Mutations at the interface between a nanobody and the mini-circle protein

The target was the mini-circle protein of Streptomyces: MPSGWSPLELLKHLAYVERRWLRWGFLGEEMDERTAWGDDDPESGRWQVREDESPAQIRDLFARECAHSRRIVAAAGLQDRAADTGRFPPPAEPPTLSWILFHVLQEYARHAGHLDVVRELTDGRVGE

The starting binder was a 126-residue nanobody: QVQLVESGGGSVQAGGSLRLSCAASGNVSSIREMGWFRQAPGKEREGVAALNWRDGDTYYADSVKGRFTVSLDNAKNTVYLQMNSLKPEDTALYYCAAAFVVLRGDVLDSELYLYWGQGTQVTVSA

Structure prediction before any mutation:
């Protein structure tokens, strides 16, 4: 039977993966738990799209989070430590950008079959 | 949490000088970069100058290079923008902003700065 989640649920989840690792994580933007997780449930591992959220809204969310991540990465070195003001507060030393990017890559690789669907939804066209 | 307060704006004639101040308070130990930005009415916000909080390295937009100088007084947690040879084109609302990571690429990218002051007006008349 189906896994119980849709391509839009995956796309929304990946937008929040980007937000949690790059904006909240590396850049250190302050966020409450609701802003960082959205409708992702870390306890159950479930992802949700609300009935009042359109495909266009979710594509726009994903595009904006990815654009922000690209700006962050372009402005930093792979060995730079994340800020201590967001996801990685004291006393532990914050991770490096390379460590963060490896975990983002792991998220996309874990959903490798779903990445083709996500790309098609993002550009609104048949994948190439 | 960081609070930034700008001061020192005002009106001057072309060729004049002004010195802006930006006092930082709160969690200042987490600051890594400070930037000065400006926005003229109807225009997009643009970067002016930036300063690395730890080593004092500076960066300037081409439009202000040689005329503006950014500096830091560590004892007062205050960044200054000395503006000389002012032109009418420098008229804008000037903001200071803080980032919590070291910036290596476009250090004047406003989207990388997380805390912003309320701004101080600079008006340069012909």
């Amino acid at each position: 039977m189906p896994s119980g989640w849709s391509p839009l649920e995956l796309l929304k989840h990946l937008a929040y993966v980007e937000r949690r690792w790059l904006r909240w994580g590396f850049l250190g933007e302050e966020m409450d738990e609701r802003t960082a997780w959205g409708d992702d449930d870390p306890e159950s591992g479930r992802w949700q799209v609300r009935e009042d959220e359109s495909p266009a809204q979710i594509r726009d969310l994903f595009a904006r989070e990815c654009a922000h991540s690209r700006r962050i990465v372009a402005a930093a070195g792979l060995q730079d430590r994340a800020a201590d003001t967001g996801r990685f507060p004291p006393p532990a030393e914050p991770p490096t950008l390379s460590w963060i990017l490896f975990h983002v890559l792991q998220e996309y690789a874990r959903h490798a079959g779903h990445l083709d669907v996500v790309r098609e939804l993002t550009d609104g066209r048949v994948g190439e | 949490q960081v609070q930034l307060v700008e001061s020192g704006g005002g009106s001057v004639q072309a060729g004049g000088s002004l010195r802006l101040s930006c006092a930082a308070s709160g969690n200042v130990s987490s600051i890594r970069e400070m930037g000065w930005f400006r926005q003229a009415p109807g225009k997009e916000r643009e970067g002016v100058a930036a300063l690395n909080w730890r080593d004092g390295d500076t960066y300037y937009a081409d439009s202000v290079k040689g005329r503006f100088t950014v500096s830091l007084d560590n004892a007062k947690n205050t960044v200054y923008l000395q503006m000389n040879s002012l032109k009418p084109e420098d008229t804008a609302l000037y903001y200071c902003a803080a980032a919590f990571v070291v910036l290596r690429g476009d250090v004047l990218d406003s989207e990388l700065y997380l805390y912003w002051g309320q701004g101080t007006q600079v008006t340069v008349s012909a």

The site comprised helical residues around target F26, L27 and H68 to A75, together with the adjoining loops. The binder approached mainly through CDR3, combining hydrophobic packing with salt bridges to target R71 and D80. Numbering is sequential along each chain and follows no antibody scheme. All structures and binding effects were computed, so they are plausible estimates rather than measurements. Each variant was built on, and compared with, the best design so far, called the reference.

With S to N at position 30 and L to F at position 114, predicted affinity sank far below that of the reference. Binder S30 had hydrogen-bonded to target D84, and L114 had rested against target L27, G28 and E29. The variant could not be placed reliably, leaving the cause uncertain.

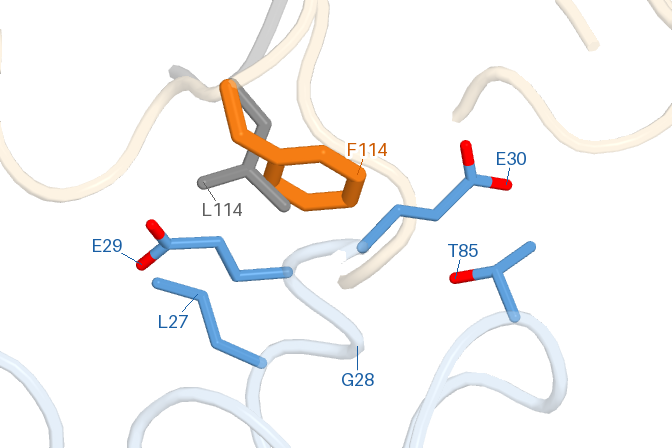
L to F at position 114 is shown with the old side chain gray, the new one orange, and target L27 to E30 and T85 blue. Each close-up shows one of several predicted models, with close polar atoms joined by dashes; only those that persist from model to model count as bonds in the text.

Combining R to K at position 104 with L to F at position 114 was predicted to be highly detrimental. Binder R104 had formed a salt bridge with target D80 and a backbone hydrogen bond with A75, but no dependable binding mode remained. Both failures shared F114, suggesting that its ring was too bulky.

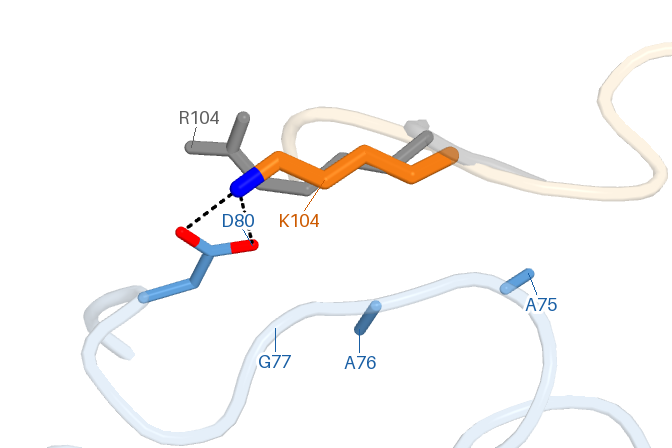
R to K at position 104 is shown with target A75, A76, G77 and D80.

For F to Y at position 100 with R to H at position 104, modelled binding was weaker than the reference's. Either ring at 100 touched target T85. Histidine kept the backbone bond to target A75 but exchanged the D80 salt bridge for a hydrogen bond, a loss that may have outweighed its added packing.

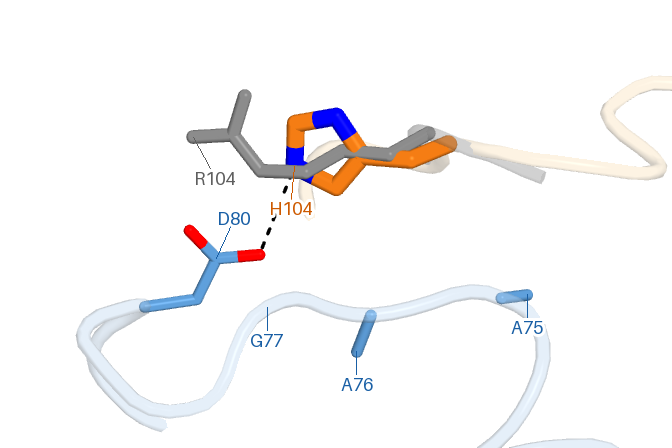
R to H at position 104 is shown with target A75, A76, G77 and D80.

After G to S at position 105 and D to E at position 109, predicted affinity stayed about level, and the reference was retained. Serine hydrogen-bonded to the backbone of target A74 and A75, which glycine had only grazed. Glutamate lay against target R71 without the former salt bridge, so gain and loss may have cancelled.

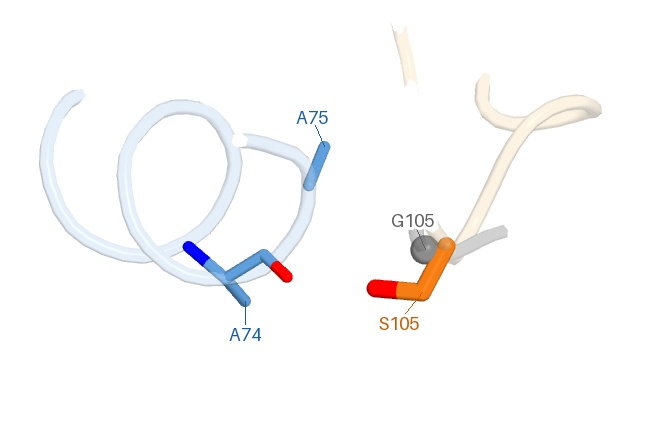
G to S at position 105 is shown with target A74 and A75.

Together, S to K at position 110 and L to V at position 114 were predicted to benefit binding, and both were carried forward. Neither residue at 110 made a lasting target contact. The smaller valine still met target L27 and E29, though no longer G28, while binder E111 gained contact with target H68 and Y115 settled against target E30. Less bulk may have let the loop seat better.

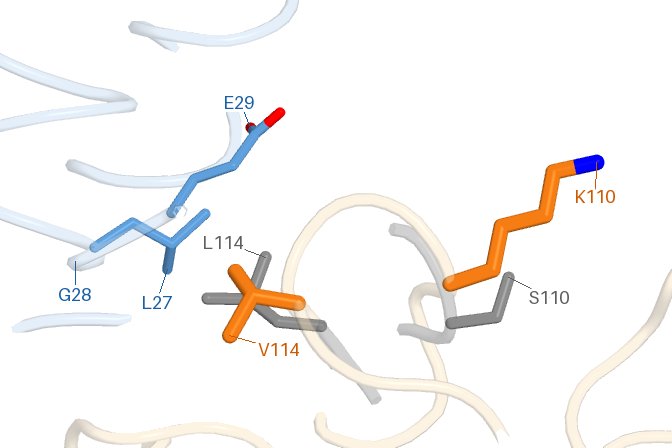
L to V at position 114 and S to K at position 110 are shown with target L27, G28 and E29.

For R to K at position 104 with L to K at position 112, computed binding was far weaker, with no credible complex. Binder L112 had lain against target R71 and I72, where lysine would plausibly suffer from both the like charge and the nonpolar surface. Lysine at 104 may also have paired poorly with target D80.

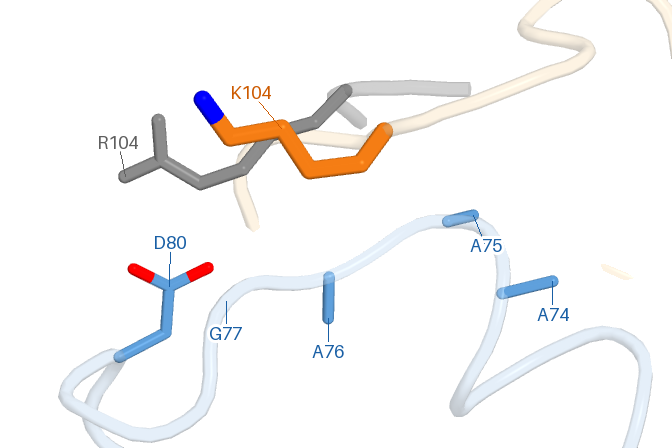
R to K at position 104 is overlaid on the reference pose, with target A74 to G77 and D80.

With G to N at position 105 and E to L at position 111, predicted affinity rose, giving a new reference. Asparagine bonded to the backbone of target A74 and A75, as serine had. Leucine preserved the backbone bond to target H68 and the packing against H68 and R71, perhaps at a lower cost of shedding water than glutamate. The two contributions were not separated.

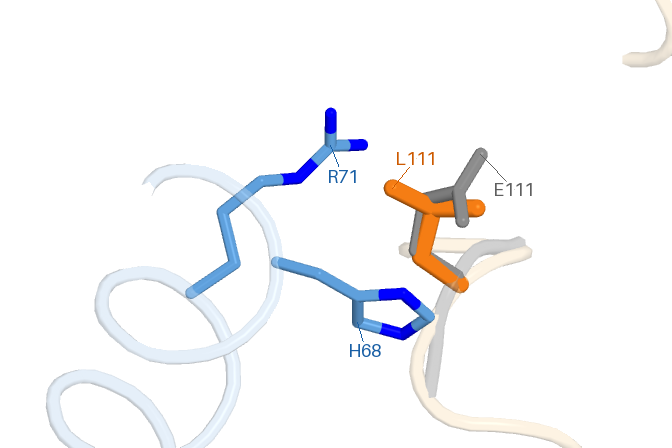
E to L at position 111 is shown with target H68 and R71.

Applying F to V at position 100 and V to F at position 107 was predicted to be beneficial, and both entered the reference. Valine touched target A83 as well as T85, suggesting that a compact side chain fitted this loop well. Position 107 had no persistent target contact before or after, so contacts did not explain any part it played.

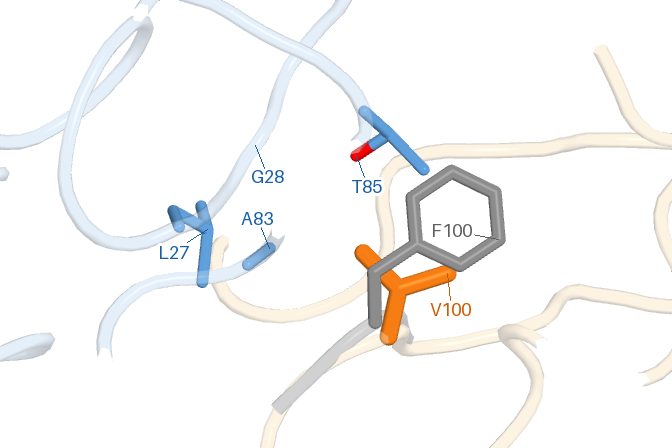
F to V at position 100 is shown with target L27, G28, A83 and T85.

For L to G at position 111 with L to T at position 112, modelled binding was far weaker than the reference's. Glycine retained the backbone bond to target H68 but lost the packing on H68 and R71. Threonine only skimmed target I72 and A75, which leucine had covered. This helix apparently needed substantial side chains against it.

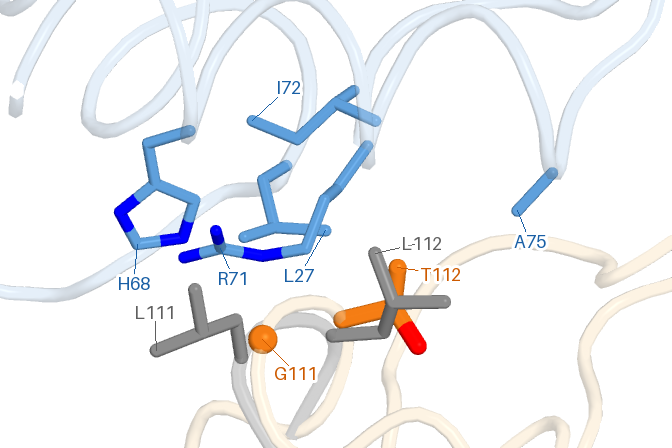
L to G at position 111 and L to T at position 112 are shown with target L27, H68, R71, I72 and A75.

After V to D at position 100 and V to I at position 101, predicted affinity fell sharply, and the binder had no reliable placement. The valines had covered target F26, L27, A83 and T85. Burying a charge on this largely nonpolar patch was a likely penalty, although isoleucine could have contributed.

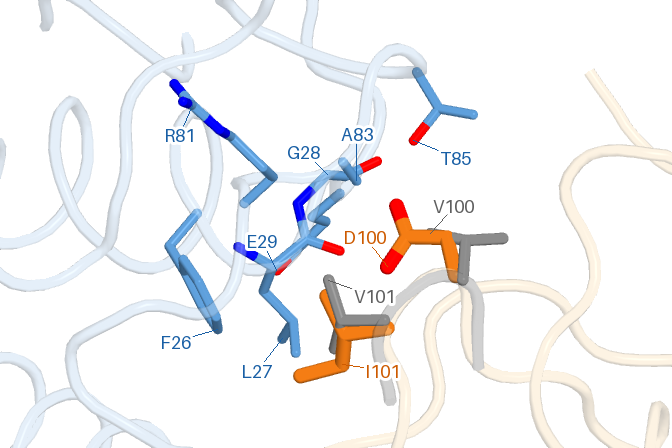
V to D at position 100 and V to I at position 101 are overlaid on the reference pose, with target residues including F26, L27, A83 and T85.

Introducing N to D at position 105 and D to G at position 109 was predicted to harm binding severely, and yielded no trustworthy complex. Glycine removed the acid paired with target R71. Aspartate lacked the amide hydrogens with which asparagine had probably bonded to the backbone of target A74.

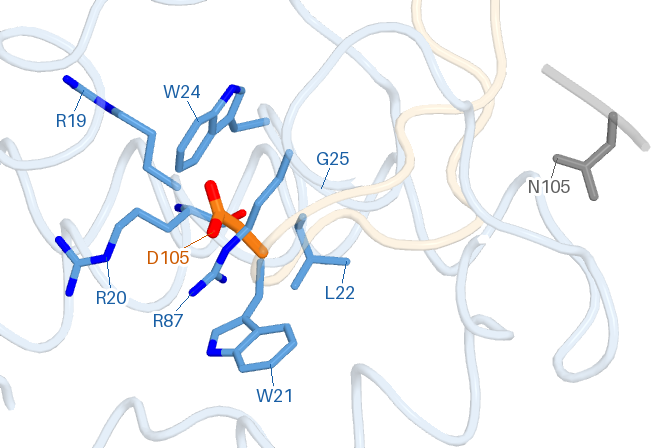
N to D at position 105 is overlaid on the reference pose, with target R19 to L22, W24, G25 and R87.

For S to D at position 30 with D to Y at position 109, computed binding was much weaker. Serine had only brushed target D84 and T85, whereas aspartate brought a like charge close to D84. Tyrosine leaned on target R71 but could not form its salt bridge. Both mutations probably worsened the match of charges.

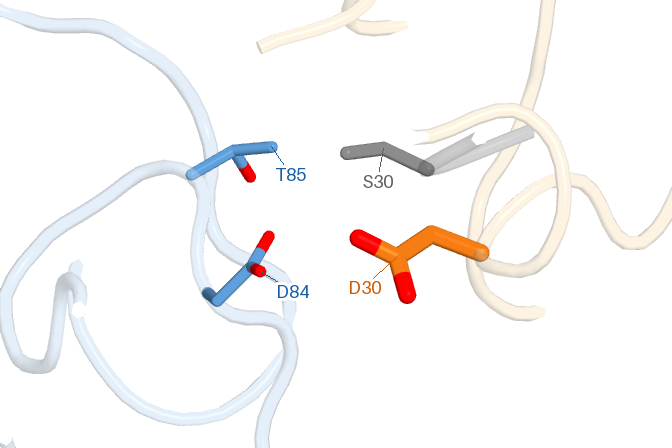
S to D at position 30 is shown with target D84 and T85.

With V to E at position 114 and Y to F at position 115, predicted affinity dropped far below the reference's, and the binding mode became uncertain. Glutamate put an acid where valine had touched target L27 and E29, inviting repulsion. Phenylalanine lacked the hydroxyl that presumably made the hydrogen bond to target E30.

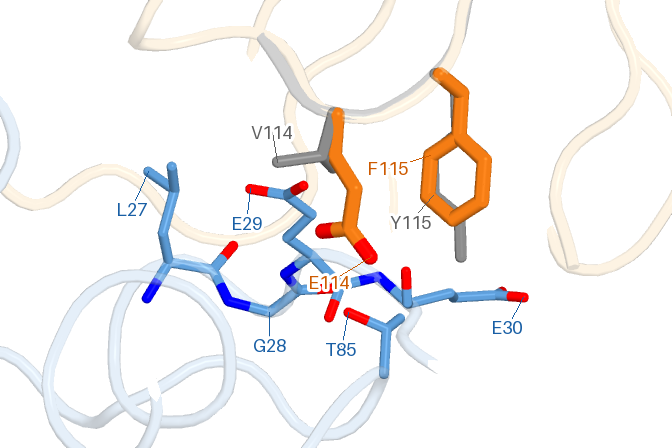
V to E at position 114 and Y to F at position 115 are overlaid on the reference pose, with target L27 to E30 and T85.

Pairing V to M at position 101 with R to W at position 104 was predicted to be detrimental. Methionine kept target F26 and L27 but left A83 for I72, A75 and A76. Tryptophan, like histidine, replaced the salt bridge to target D80 with a hydrogen bond. Broader packing seemingly did not compensate.

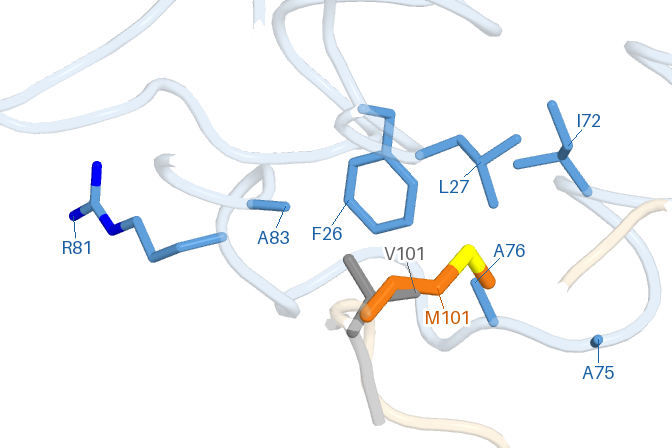
V to M at position 101 is shown with target residues including F26, L27, I72, A75 and A76.

For V to Q at position 100 with L to N at position 103, modelled binding was far weaker, and no convincing arrangement emerged. Valine had sat against target A83 and T85, while leucine had made only glancing contact with target A75. Polar amides may have weakened this packing or altered the shape of CDR3.

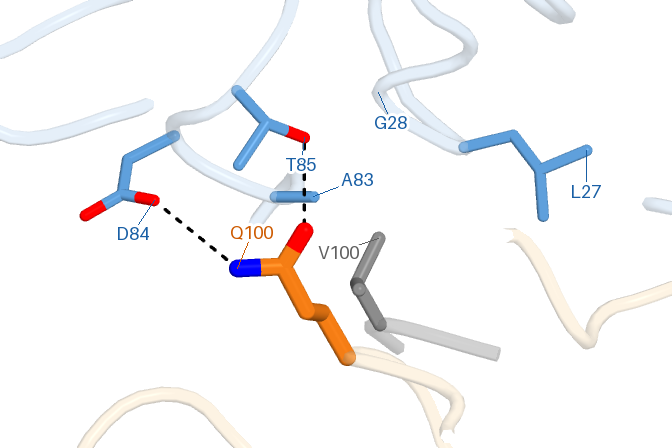
V to Q at position 100 is shown with target L27, G28, A83, D84 and T85.

After S to N at position 30 and D to E at position 109, predicted affinity remained about level, and neither mutation was kept. Asparagine packed against target T85, which serine had only brushed, and glutamate preserved the salt bridge to target R71. Binder D106 and L112 gained contacts with that arginine, but L111 lost its own and V100 left target T85, suggesting an even exchange.

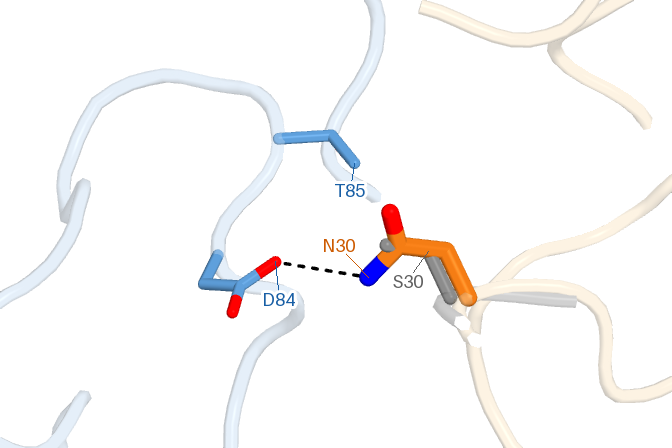
S to N at position 30 is shown with target D84 and T85.

The best design overall carried V100, N105, F107, K110, L111 and V114. Its interface was modelled with confidence, and it was predicted to bind far better than the starting nanobody.

Its sequence was: QVQLVESGGGSVQAGGSLRLSCAASGNVSSIREMGWFRQAPGKEREGVAALNWRDGDTYYADSVKGRFTVSLDNAKNTVYLQMNSLKPEDTALYYCAAAVVVLRNDFLDKLLYVYWGQGTQVTVSA

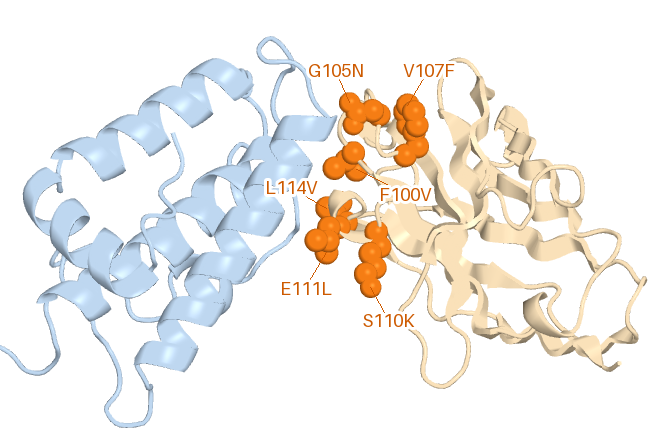
The whole final complex is shown with the target pale blue, the binder pale orange, and side chains that differ from the start as orange spheres.

Because mutations came in pairs, preferences at single positions remained inferences. The predictions favored compact hydrophobic residues at binder positions 100, 101 and 114, against the surface formed by target F26, L27, E29, A83 and T85, and leucines at 111 and 112 along the target helix from H68 to A75. Around this packing, they favored arginine at 104 for target D80, an acid at 109 for target R71, a neutral hydrogen-bond donor at 105 for the backbone of target A74, and tyrosine at 115 for target E30. They argued against acids facing acids at binder positions 30 and 114, phenylalanine at 114, charged or strongly polar residues at 100 and 112, removing the side chain at 111, and giving up either the arginine at 104 or the negative charge at 109.